Scientist: The target is peptide methionine sulfoxide reductase MsrA: MKATFAAGCFWGVEAAFKKIKGITSTTVGYTGGKTKNPSYEEVCSGDTGHIEAVEINYNPKIVSYERLLEIFWQIHNPTSFDKQGNDVGTQYRAVIFFHDEKQKEIALKSLKEEQKKYDQKIMTLVKEASDFYPAEEYHQDYLDKNKNGYCHINLDSIK

The starting nanobody, numbered sequentially along its chain, is: QVQLQESGGGLVQAGGSLRLSCTTSGFTSPIDALSWFRQAPGEEREFVGRIVSYDGTTRYADSVKGRFTISRDNAKNTFYLQMNSLKTEDTAVYYCAAILFSERRAYWGQGTQVTVSS

Computed backbone of the complex, before any changes:
Amino acid sequence: MKATFAAGCFWGVEAAFKKIKGITSTTVGYTGGKTKNPSYEEVCSGDTGHIEAVEINYNPKIVSYERLLEIFWQIHNPTSFDKQGNDVGTQYRAVIFFHDEKQKEIALKSLKEEQKKYDQKIMTLVKEASDFYPAEEYHQDYLDKNKNGYCHINLDSIK
Amino acid sequence: QVQLQESGGGLVQAGGSLRLSCTTSGFTSPIDALSWFRQAPGEEREFVGRIVSYDGTTRYADSVKGRFTISRDNAKNTFYLQMNSLKTEDTAVYYCAAILFSERRAYWGQGTQVTVSS
């Protein structure tokens, strides 16, 4: 099964999901924008419309999509518009990219339940998945390769 | 203030060579990767190649593999694009861009024109 999430810098988002039992692979990349085959340098300029995201393959017998959403809500500030941690820009927006109608239903229900925790409106979007452009190899598995690298997520606090 | 300055562009005949330079200044954090892009008139910007600073790994677009080589001189704060066996299709403005992982940001130079005549 495939799931795609954006919750700020994709280094930390990938690290958060990789440690979950039932995740079989992760790929960091760019999606949701208008240009084809964007580079990191172009996405950083903020004019491609692309968002840093993680595409996840998972075994639904081991981990549910609902469980992935529970993790997703823990790893970002859902009331933040264009900022996550120290990162400011539209490429850091929080988005749930659904791949089918079942994921859409589950994501919208999850957002409704999560909204109960906040007085402020959740800014996280629910959007249909579109073309996903894998990021450059040096971004893949970044925090495995760079143990002291930047991470906007407290990985030890994920329940 | 950070600056990237490209130089070494110009007019060259097909089959010839040029070396472009990207001189960096004002950076207080390490440059983690340096990339070259090019843009011909009326076309979209195209990736040319990249060098990753920490291991020296290079990657090139298929259109330039075997003809172009990226290198660096840390003492001069300069990266190079050696362009050999130039073709008229290589005519473009060439840009360097530096990636700083500590800032999750890229910086771009102003570009240098390369014109390859037949």

Colleague: Every structure and effect on binding here comes from computational prediction rather than measurement.

Scientist: How does the nanobody fare with S35D, A97P, I99F and R105N?

Colleague: Its Ser35 hydrogen-bonds to target Glu41, which Ala97 also touches. Ile99 rests against target Tyr40, Glu41 and Tyr138, while Arg105 grazes target Tyr40 and Cys44. This design is a far poorer predicted binder than the parent sequence, with no reliable binding pose. Aspartate may repel Glu41, though any of the mutations could contribute.

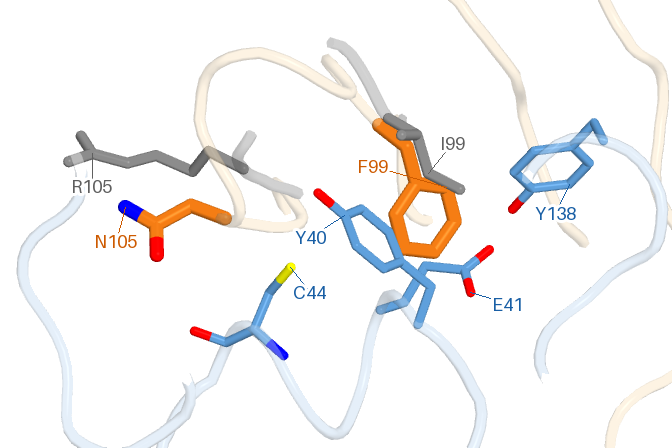
I99F and R105N are overlaid on the parent pose, old side chains gray and new ones orange, with target Tyr40, Glu41, Cys44 and Tyr138 in blue. The close-ups each come from a single predicted structure, whose polar contacts are dashed; some don't hold up in repeat predictions, and the text doesn't count them.

Scientist: What about I99K alone?

Colleague: This replaces the CDR3 isoleucine lying against target Tyr40, Glu41 and Tyr138. Predicted affinity falls sharply, and the nanobody's placement becomes uncertain. Lysine could in principle pair with the glutamate, but this spot between aromatic rings seems to prefer a compact hydrophobic side chain.

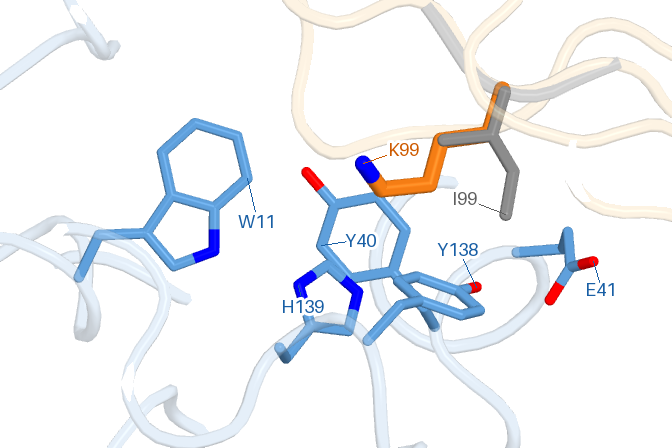
I99K is overlaid on the parent pose near target Tyr40, Glu41 and Tyr138.

Scientist: And S35R, F101N, R105M and A106V?

Colleague: Binder Ser35 and Ala106 meet target Glu41, Phe101 contacts target Trp11, Tyr138 and Tyr142, and Arg105 is peripheral. The design badly underperforms in silico, leaving no dependable contacts to inspect. Larger residues may crowd Glu41, and asparagine probably covers the aromatic patch poorly.

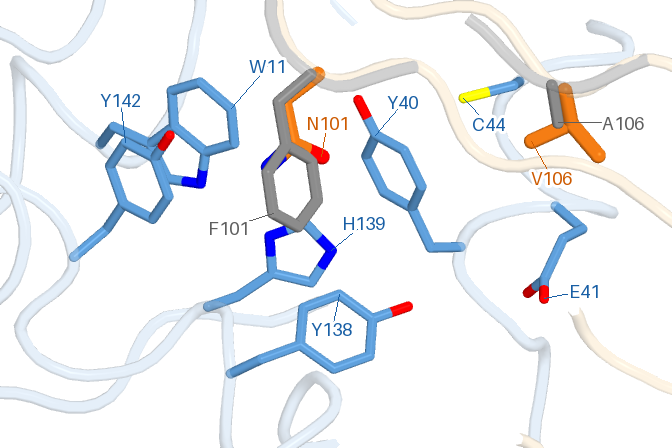
F101N and A106V are overlaid on the parent pose near target Trp11, Glu41, Tyr138 and Tyr142.

Scientist: What happens with R50N, I99M, F101I and R105L?

Colleague: Arg50 in CDR2 forms salt bridges with target Glu41 and Glu136 and leans on Tyr138. Binder Ile99 and Phe101 share that tyrosine, while Arg105 makes little contact. Predicted affinity falls steeply, with no clear pose. Reshaping so much of the surface facing Tyr138 may spoil the fit.

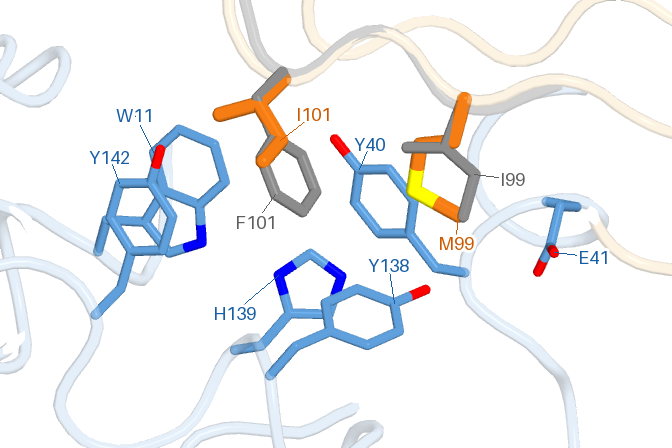
F101I and I99M are overlaid on the parent pose near target Trp11, Tyr40 and Tyr138.

Scientist: How about V52I, I99V, L100D and S102P?

Colleague: Binder Val52 brushes target Tyr138, and Ile99 contacts target Tyr40, Glu41 and Tyr138. Leu100 and Ser102 have no lasting target partner. Predicted affinity is about unchanged, so the parent sequence stays.

The pose shifts: Ile52 settles against target Tyr138, Val99 meets target Tyr40, Glu41 and Cys44, Pro102 grazes target Asn86, and Asp100 stays free. Binder Asp32 gains a hydrogen bond to target Tyr142, while binder Ala33 and Tyr54 reach target Tyr138 and Asn146, respectively. However, binder Phe101 loses target Tyr138 and Tyr142, and binder Arg104 loses target Trp11. The gains and losses plausibly cancel.

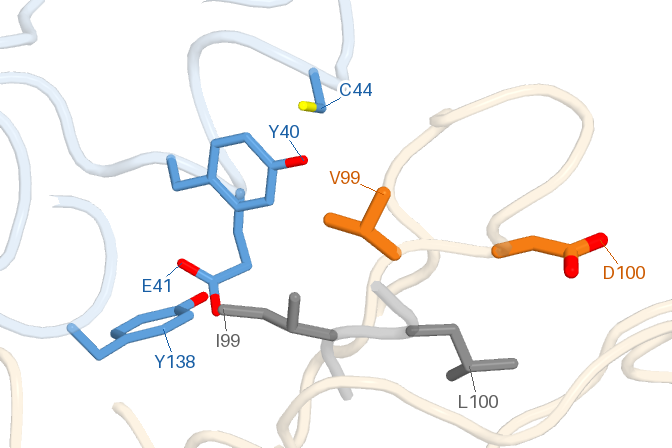
I99V and L100D are shown with target Tyr40, Glu41, Cys44 and Tyr138.

Scientist: What does A33V do?

Colleague: Ala33 in CDR1 has no consistent contact with the target. This design is a far better predicted binder and becomes the parent sequence. Val33 now reaches target Tyr138, its extra methyl groups probably filling a gap beside the ring. Binder Arg50 loses both salt bridges, and binder Arg104 loses a backbone hydrogen bond with target Tyr92, so those interactions appear dispensable.

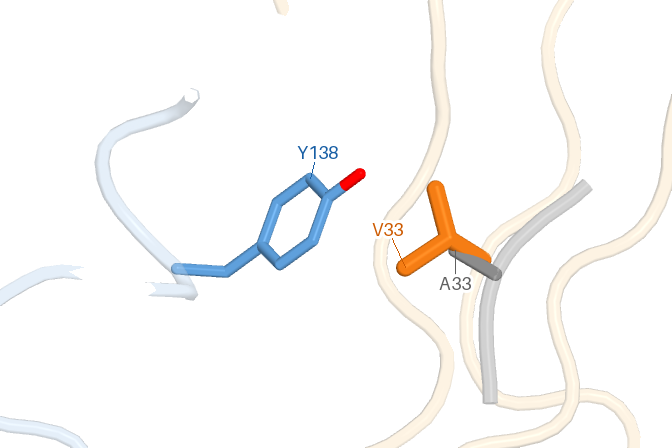
A33V is shown with target Tyr138.

Scientist: How do R50Y, A97K, I99E and F101I compare?

Colleague: Binder Arg50 now lies against target Glu136 and Tyr138, Ala97 and Ile99 border target Glu41, and Phe101 covers the aromatic patch. Predicted affinity falls a long way, and no trustworthy pose emerges. Putting charged residues into the close packing around Glu41 is a plausible cause, although the effects cannot be separated.

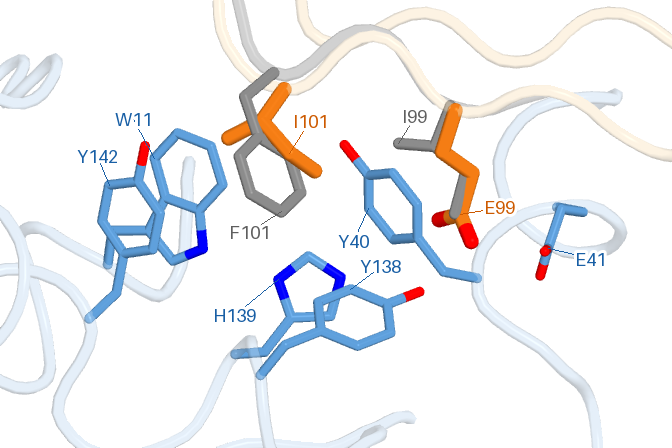
F101I and I99E are overlaid on the parent pose near target Trp11, Glu41 and Tyr138.

Scientist: And V52Y, I99V, F101Y and R104F?

Colleague: Binder Val52, Ile99 and Phe101 all adjoin target Tyr138. Arg104 lies against target Trp11 and Tyr150, with a salt bridge to Asp87 and a backbone hydrogen bond with Tyr40. The design is a much poorer predicted binder, without a settled pose. Phenylalanine cannot keep that salt bridge, and the new tyrosines may be too bulky.

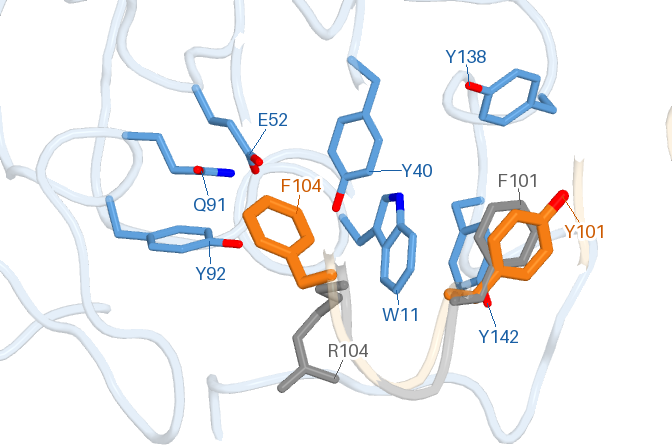
R104F and F101Y are overlaid on the parent pose near target Trp11, Tyr40, Tyr92 and Tyr138.

Scientist: What about V52E, L100N, F101L and S102Q?

Colleague: Binder Val52 skims target Tyr138, and Phe101 contacts target Trp11, Tyr138 and Tyr142. Leu100 and Ser102 make no regular contact. The design outperforms the parent sequence in silico, and all four mutations carry forward.

Glu52 rests against target Tyr138, presumably through its methylene groups, while Leu101 keeps target Trp11 and Tyr138, suggesting that a ring is unnecessary at that position. Asn100 and Gln102 remain unengaged. Binder Trp108 gains a hydrogen bond to the backbone of target Glu41, and binder Arg104 loses its bond with target Tyr40. No single mutation can take the credit.

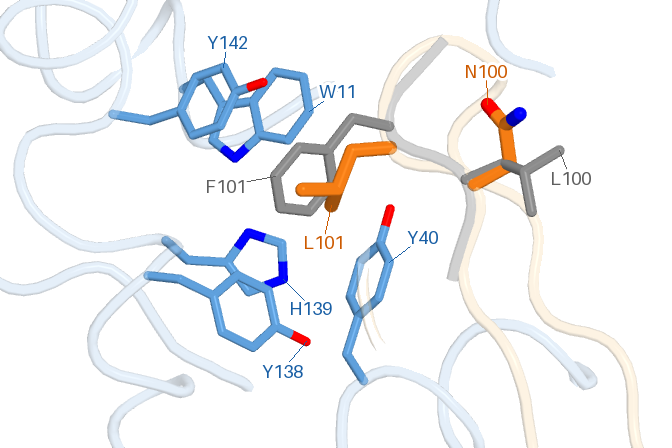
F101L and L100N are shown with target Trp11, Tyr138 and Tyr142.

Scientist: What comes of R50K, R59N, I99V and R104Y?

Colleague: Binder Arg50 contacts target Glu136 and Tyr138, Arg59 grazes target Glu137, and Ile99 meets target Tyr40 and Glu41. Arg104 pairs with target Asp87 beside Trp11 and Tyr150. Predicted affinity falls sharply, with no credible pose. Losing the charge facing Asp87 may matter, though the other mutations could too.

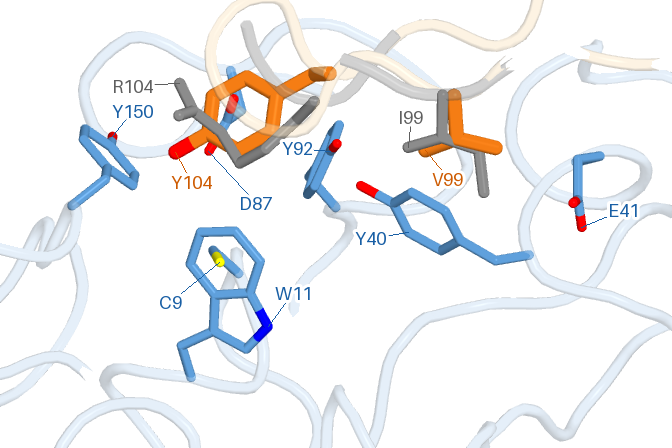
R104Y and I99V are overlaid on the parent pose near target Trp11, Glu41, Asp87 and Tyr150.

Scientist: And R50K, E52T, L101D and R104N?

Colleague: Binder Arg50, Glu52 and Leu101 surround target Tyr138. Leu101 and Arg104 share target Trp11, and Arg104 pairs with target Asp87. The design heavily underperforms in silico and cannot be placed reliably. Aspartate probably suits the aromatic patch poorly, while asparagine lacks arginine's reach and charge.

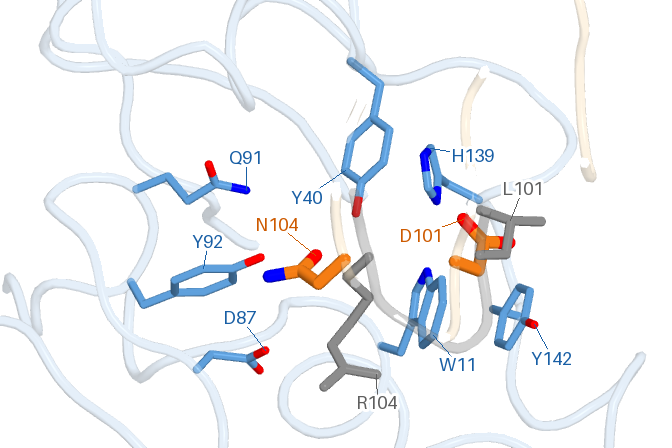
R104N and L101D are overlaid on the parent pose near target Trp11, Asp87 and Tyr142.

Scientist: What does Y54G do?

Colleague: Tyr54 in CDR2 has no stable target contact. Predicted affinity holds about level, and the parent sequence is kept. Glycine makes no contact either, so the ring seems to add little to this interface.

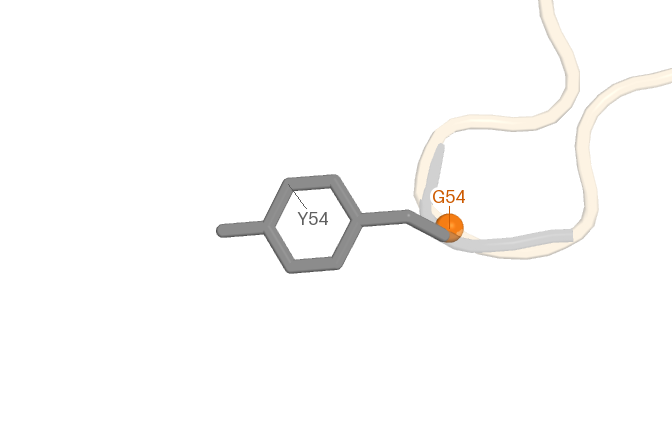
Y54G is shown, with no target residue near enough to draw.

Scientist: And S53T?

Colleague: The neighboring Ser53 also lacks a regular target partner. The design performs about the same in silico and is not adopted. Threonine stays unengaged, so its added methyl group presumably finds nothing on the target to touch.

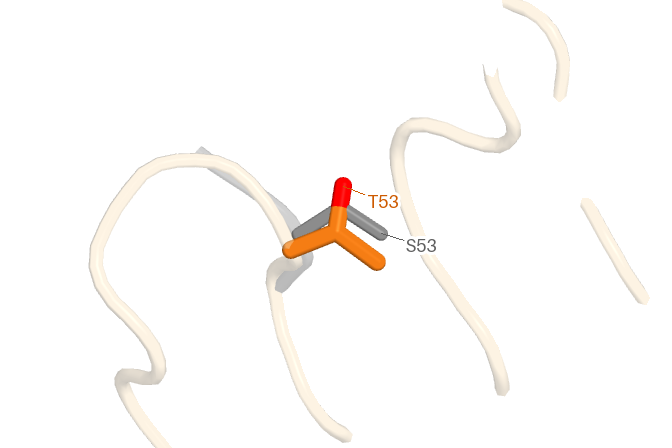
S53T is shown, with no target residue within drawing range.

Scientist: How about V33W, E52L, L101T and A106Q?

Colleague: Binder Val33, Glu52 and Leu101 contact target Tyr138, Leu101 also meets target Trp11, and Ala106 sits against target Glu41 and Cys44. This is a far poorer predicted binder with an uncertain pose. Tryptophan and glutamine may overfill spaces that suit valine and alanine.

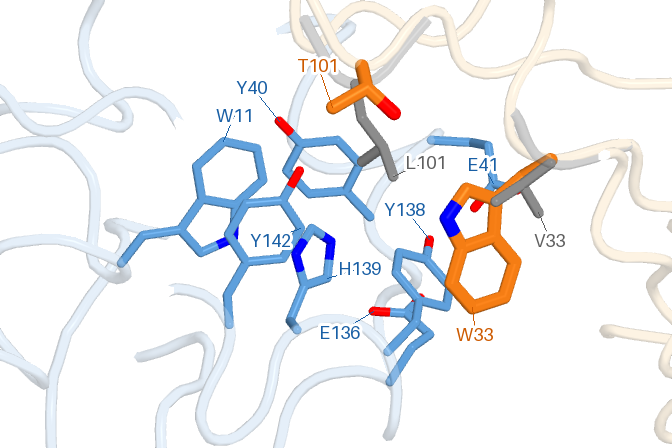
L101T and V33W are overlaid on the parent pose near target Trp11, Glu136 and Tyr138.

Scientist: What about A106H by itself?

Colleague: The methyl group of Ala106, in CDR3, tucks against target Glu41 and Cys44. Predicted affinity falls steeply, and no convincing pose remains. This mutation alone is responsible, most likely because an imidazole ring needs more room than the site offers.

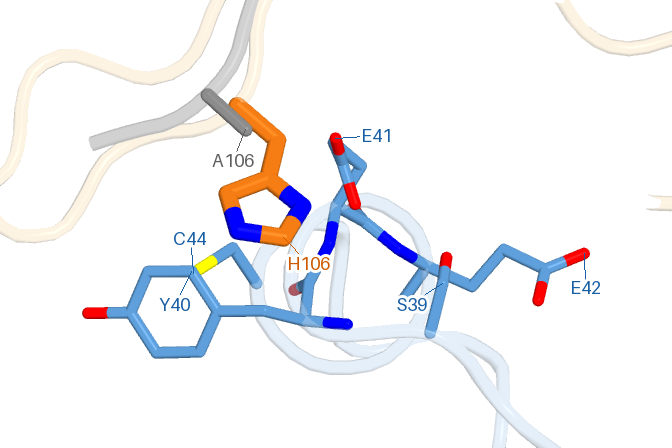
A106H is overlaid on the parent pose near target Tyr40, Glu41 and Cys44.

Scientist: And S35H?

Colleague: Ser35 in CDR1 hydrogen-bonds to target Glu41. The design greatly underperforms in silico, without a dependable pose. Histidine can donate a hydrogen bond too, but probably cannot fit in serine's space. The designs with aspartate or arginine here are consistent with a need for something small and neutral.

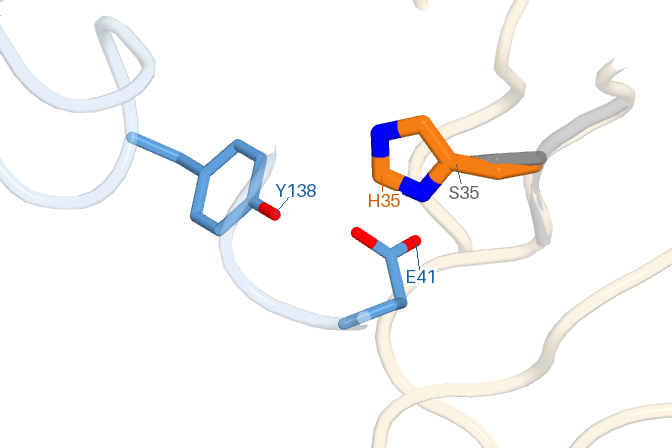
S35H is shown with target Glu41 and Tyr138.

Scientist: What happens with V33W, R59K, L101Y and R104H?

Colleague: Binder Val33 and Leu101 lean on target Tyr138, Arg59 brushes target Glu137, and Arg104 engages target Trp11, Asp87 and Tyr150. The result is a much poorer predicted binder whose placement is unclear. The larger rings may crowd Tyr138, and a short, mostly neutral histidine is unlikely to preserve the salt bridge.

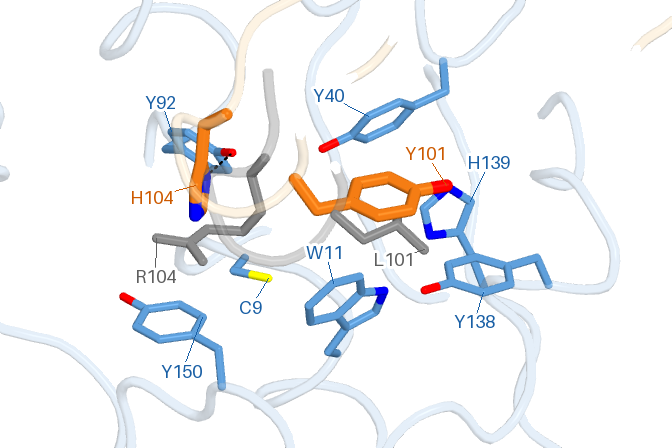
R104H and L101Y are shown with target Trp11, Tyr138 and Tyr150.

Scientist: How about S29F, S53T, Y54G and I99V?

Colleague: Of these binder residues, only Ile99 consistently touches the target, at Tyr40 and Glu41. Predicted affinity rises, and this design becomes the parent sequence. Val99 keeps the same partners, while Phe29, Thr53 and Gly54 gain none, so the contacts do not explain the rise. S53T and Y54G are each neutral alone, which points to S29F, I99V or a combined effect.

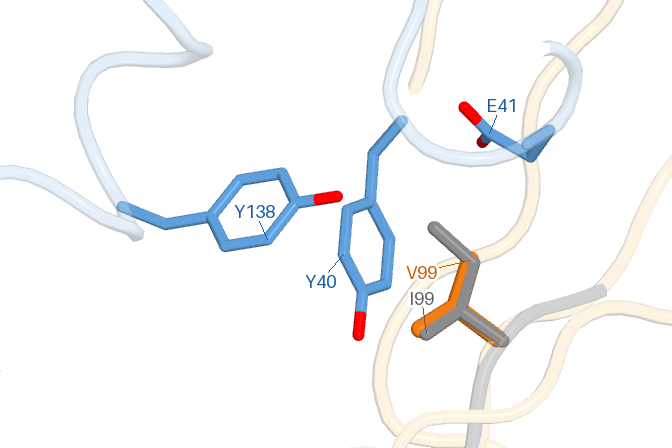
I99V is shown with target Tyr40, Glu41 and Tyr138.

Scientist: Which design is best overall?

Colleague: That last one, a far better predicted binder than the start, with a confidently modelled interface. It carries S29F, A33V, V52E, S53T, Y54G, I99V, L100N, F101L and S102Q.

Its sequence is: QVQLQESGGGLVQAGGSLRLSCTTSGFTFPIDVLSWFRQAPGEEREFVGRIETGDGTTRYADSVKGRFTISRDNAKNTFYLQMNSLKTEDTAVYYCAAVNLQERRAYWGQGTQVTVSS

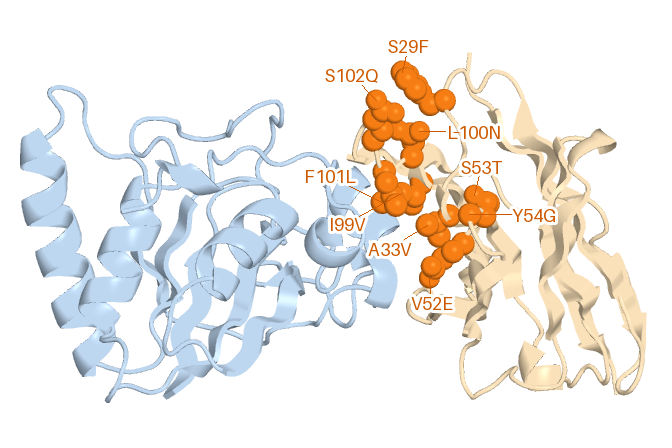
The final complex is shown with the target pale blue, the binder pale orange and the side chains that differ from the start as orange spheres.

Scientist: So what does this target want from a binder?

Colleague: The predictions favor a close fit around target Glu41. Binder Ser35 supplies a hydrogen bond, Ala97 and Ala106 are small enough to sit alongside, and position 99 takes valine or isoleucine. The nanobody's framework completes this region: Phe37 rests on target Ser39 and Glu41, Trp108 hydrogen-bonds to the backbone of Glu41, and Arg45 forms a salt bridge with target Glu42.

They also favor moderately sized hydrophobic side chains against the target's aromatic rings. Binder Val33 on target Tyr138 is the clearest single gain, and binder Leu101 spans target Trp11 and Tyr138. Binder Arg50 and Glu52 add packing around that tyrosine. At binder position 104, arginine appears well suited, reaching target Trp11 and Tyr150 while pairing with target Asp87. Every design replacing Arg50 or Arg104 is a far poorer predicted binder, though always with other mutations present.

The predictions argue most directly against bulk at binder positions 35 and 106 and charge at 99, and less directly against tryptophan at 33 or polar residues at 101. Binder positions 29, 53, 54, 100 and 102 lie outside the final interface and appear to leave more room for variation.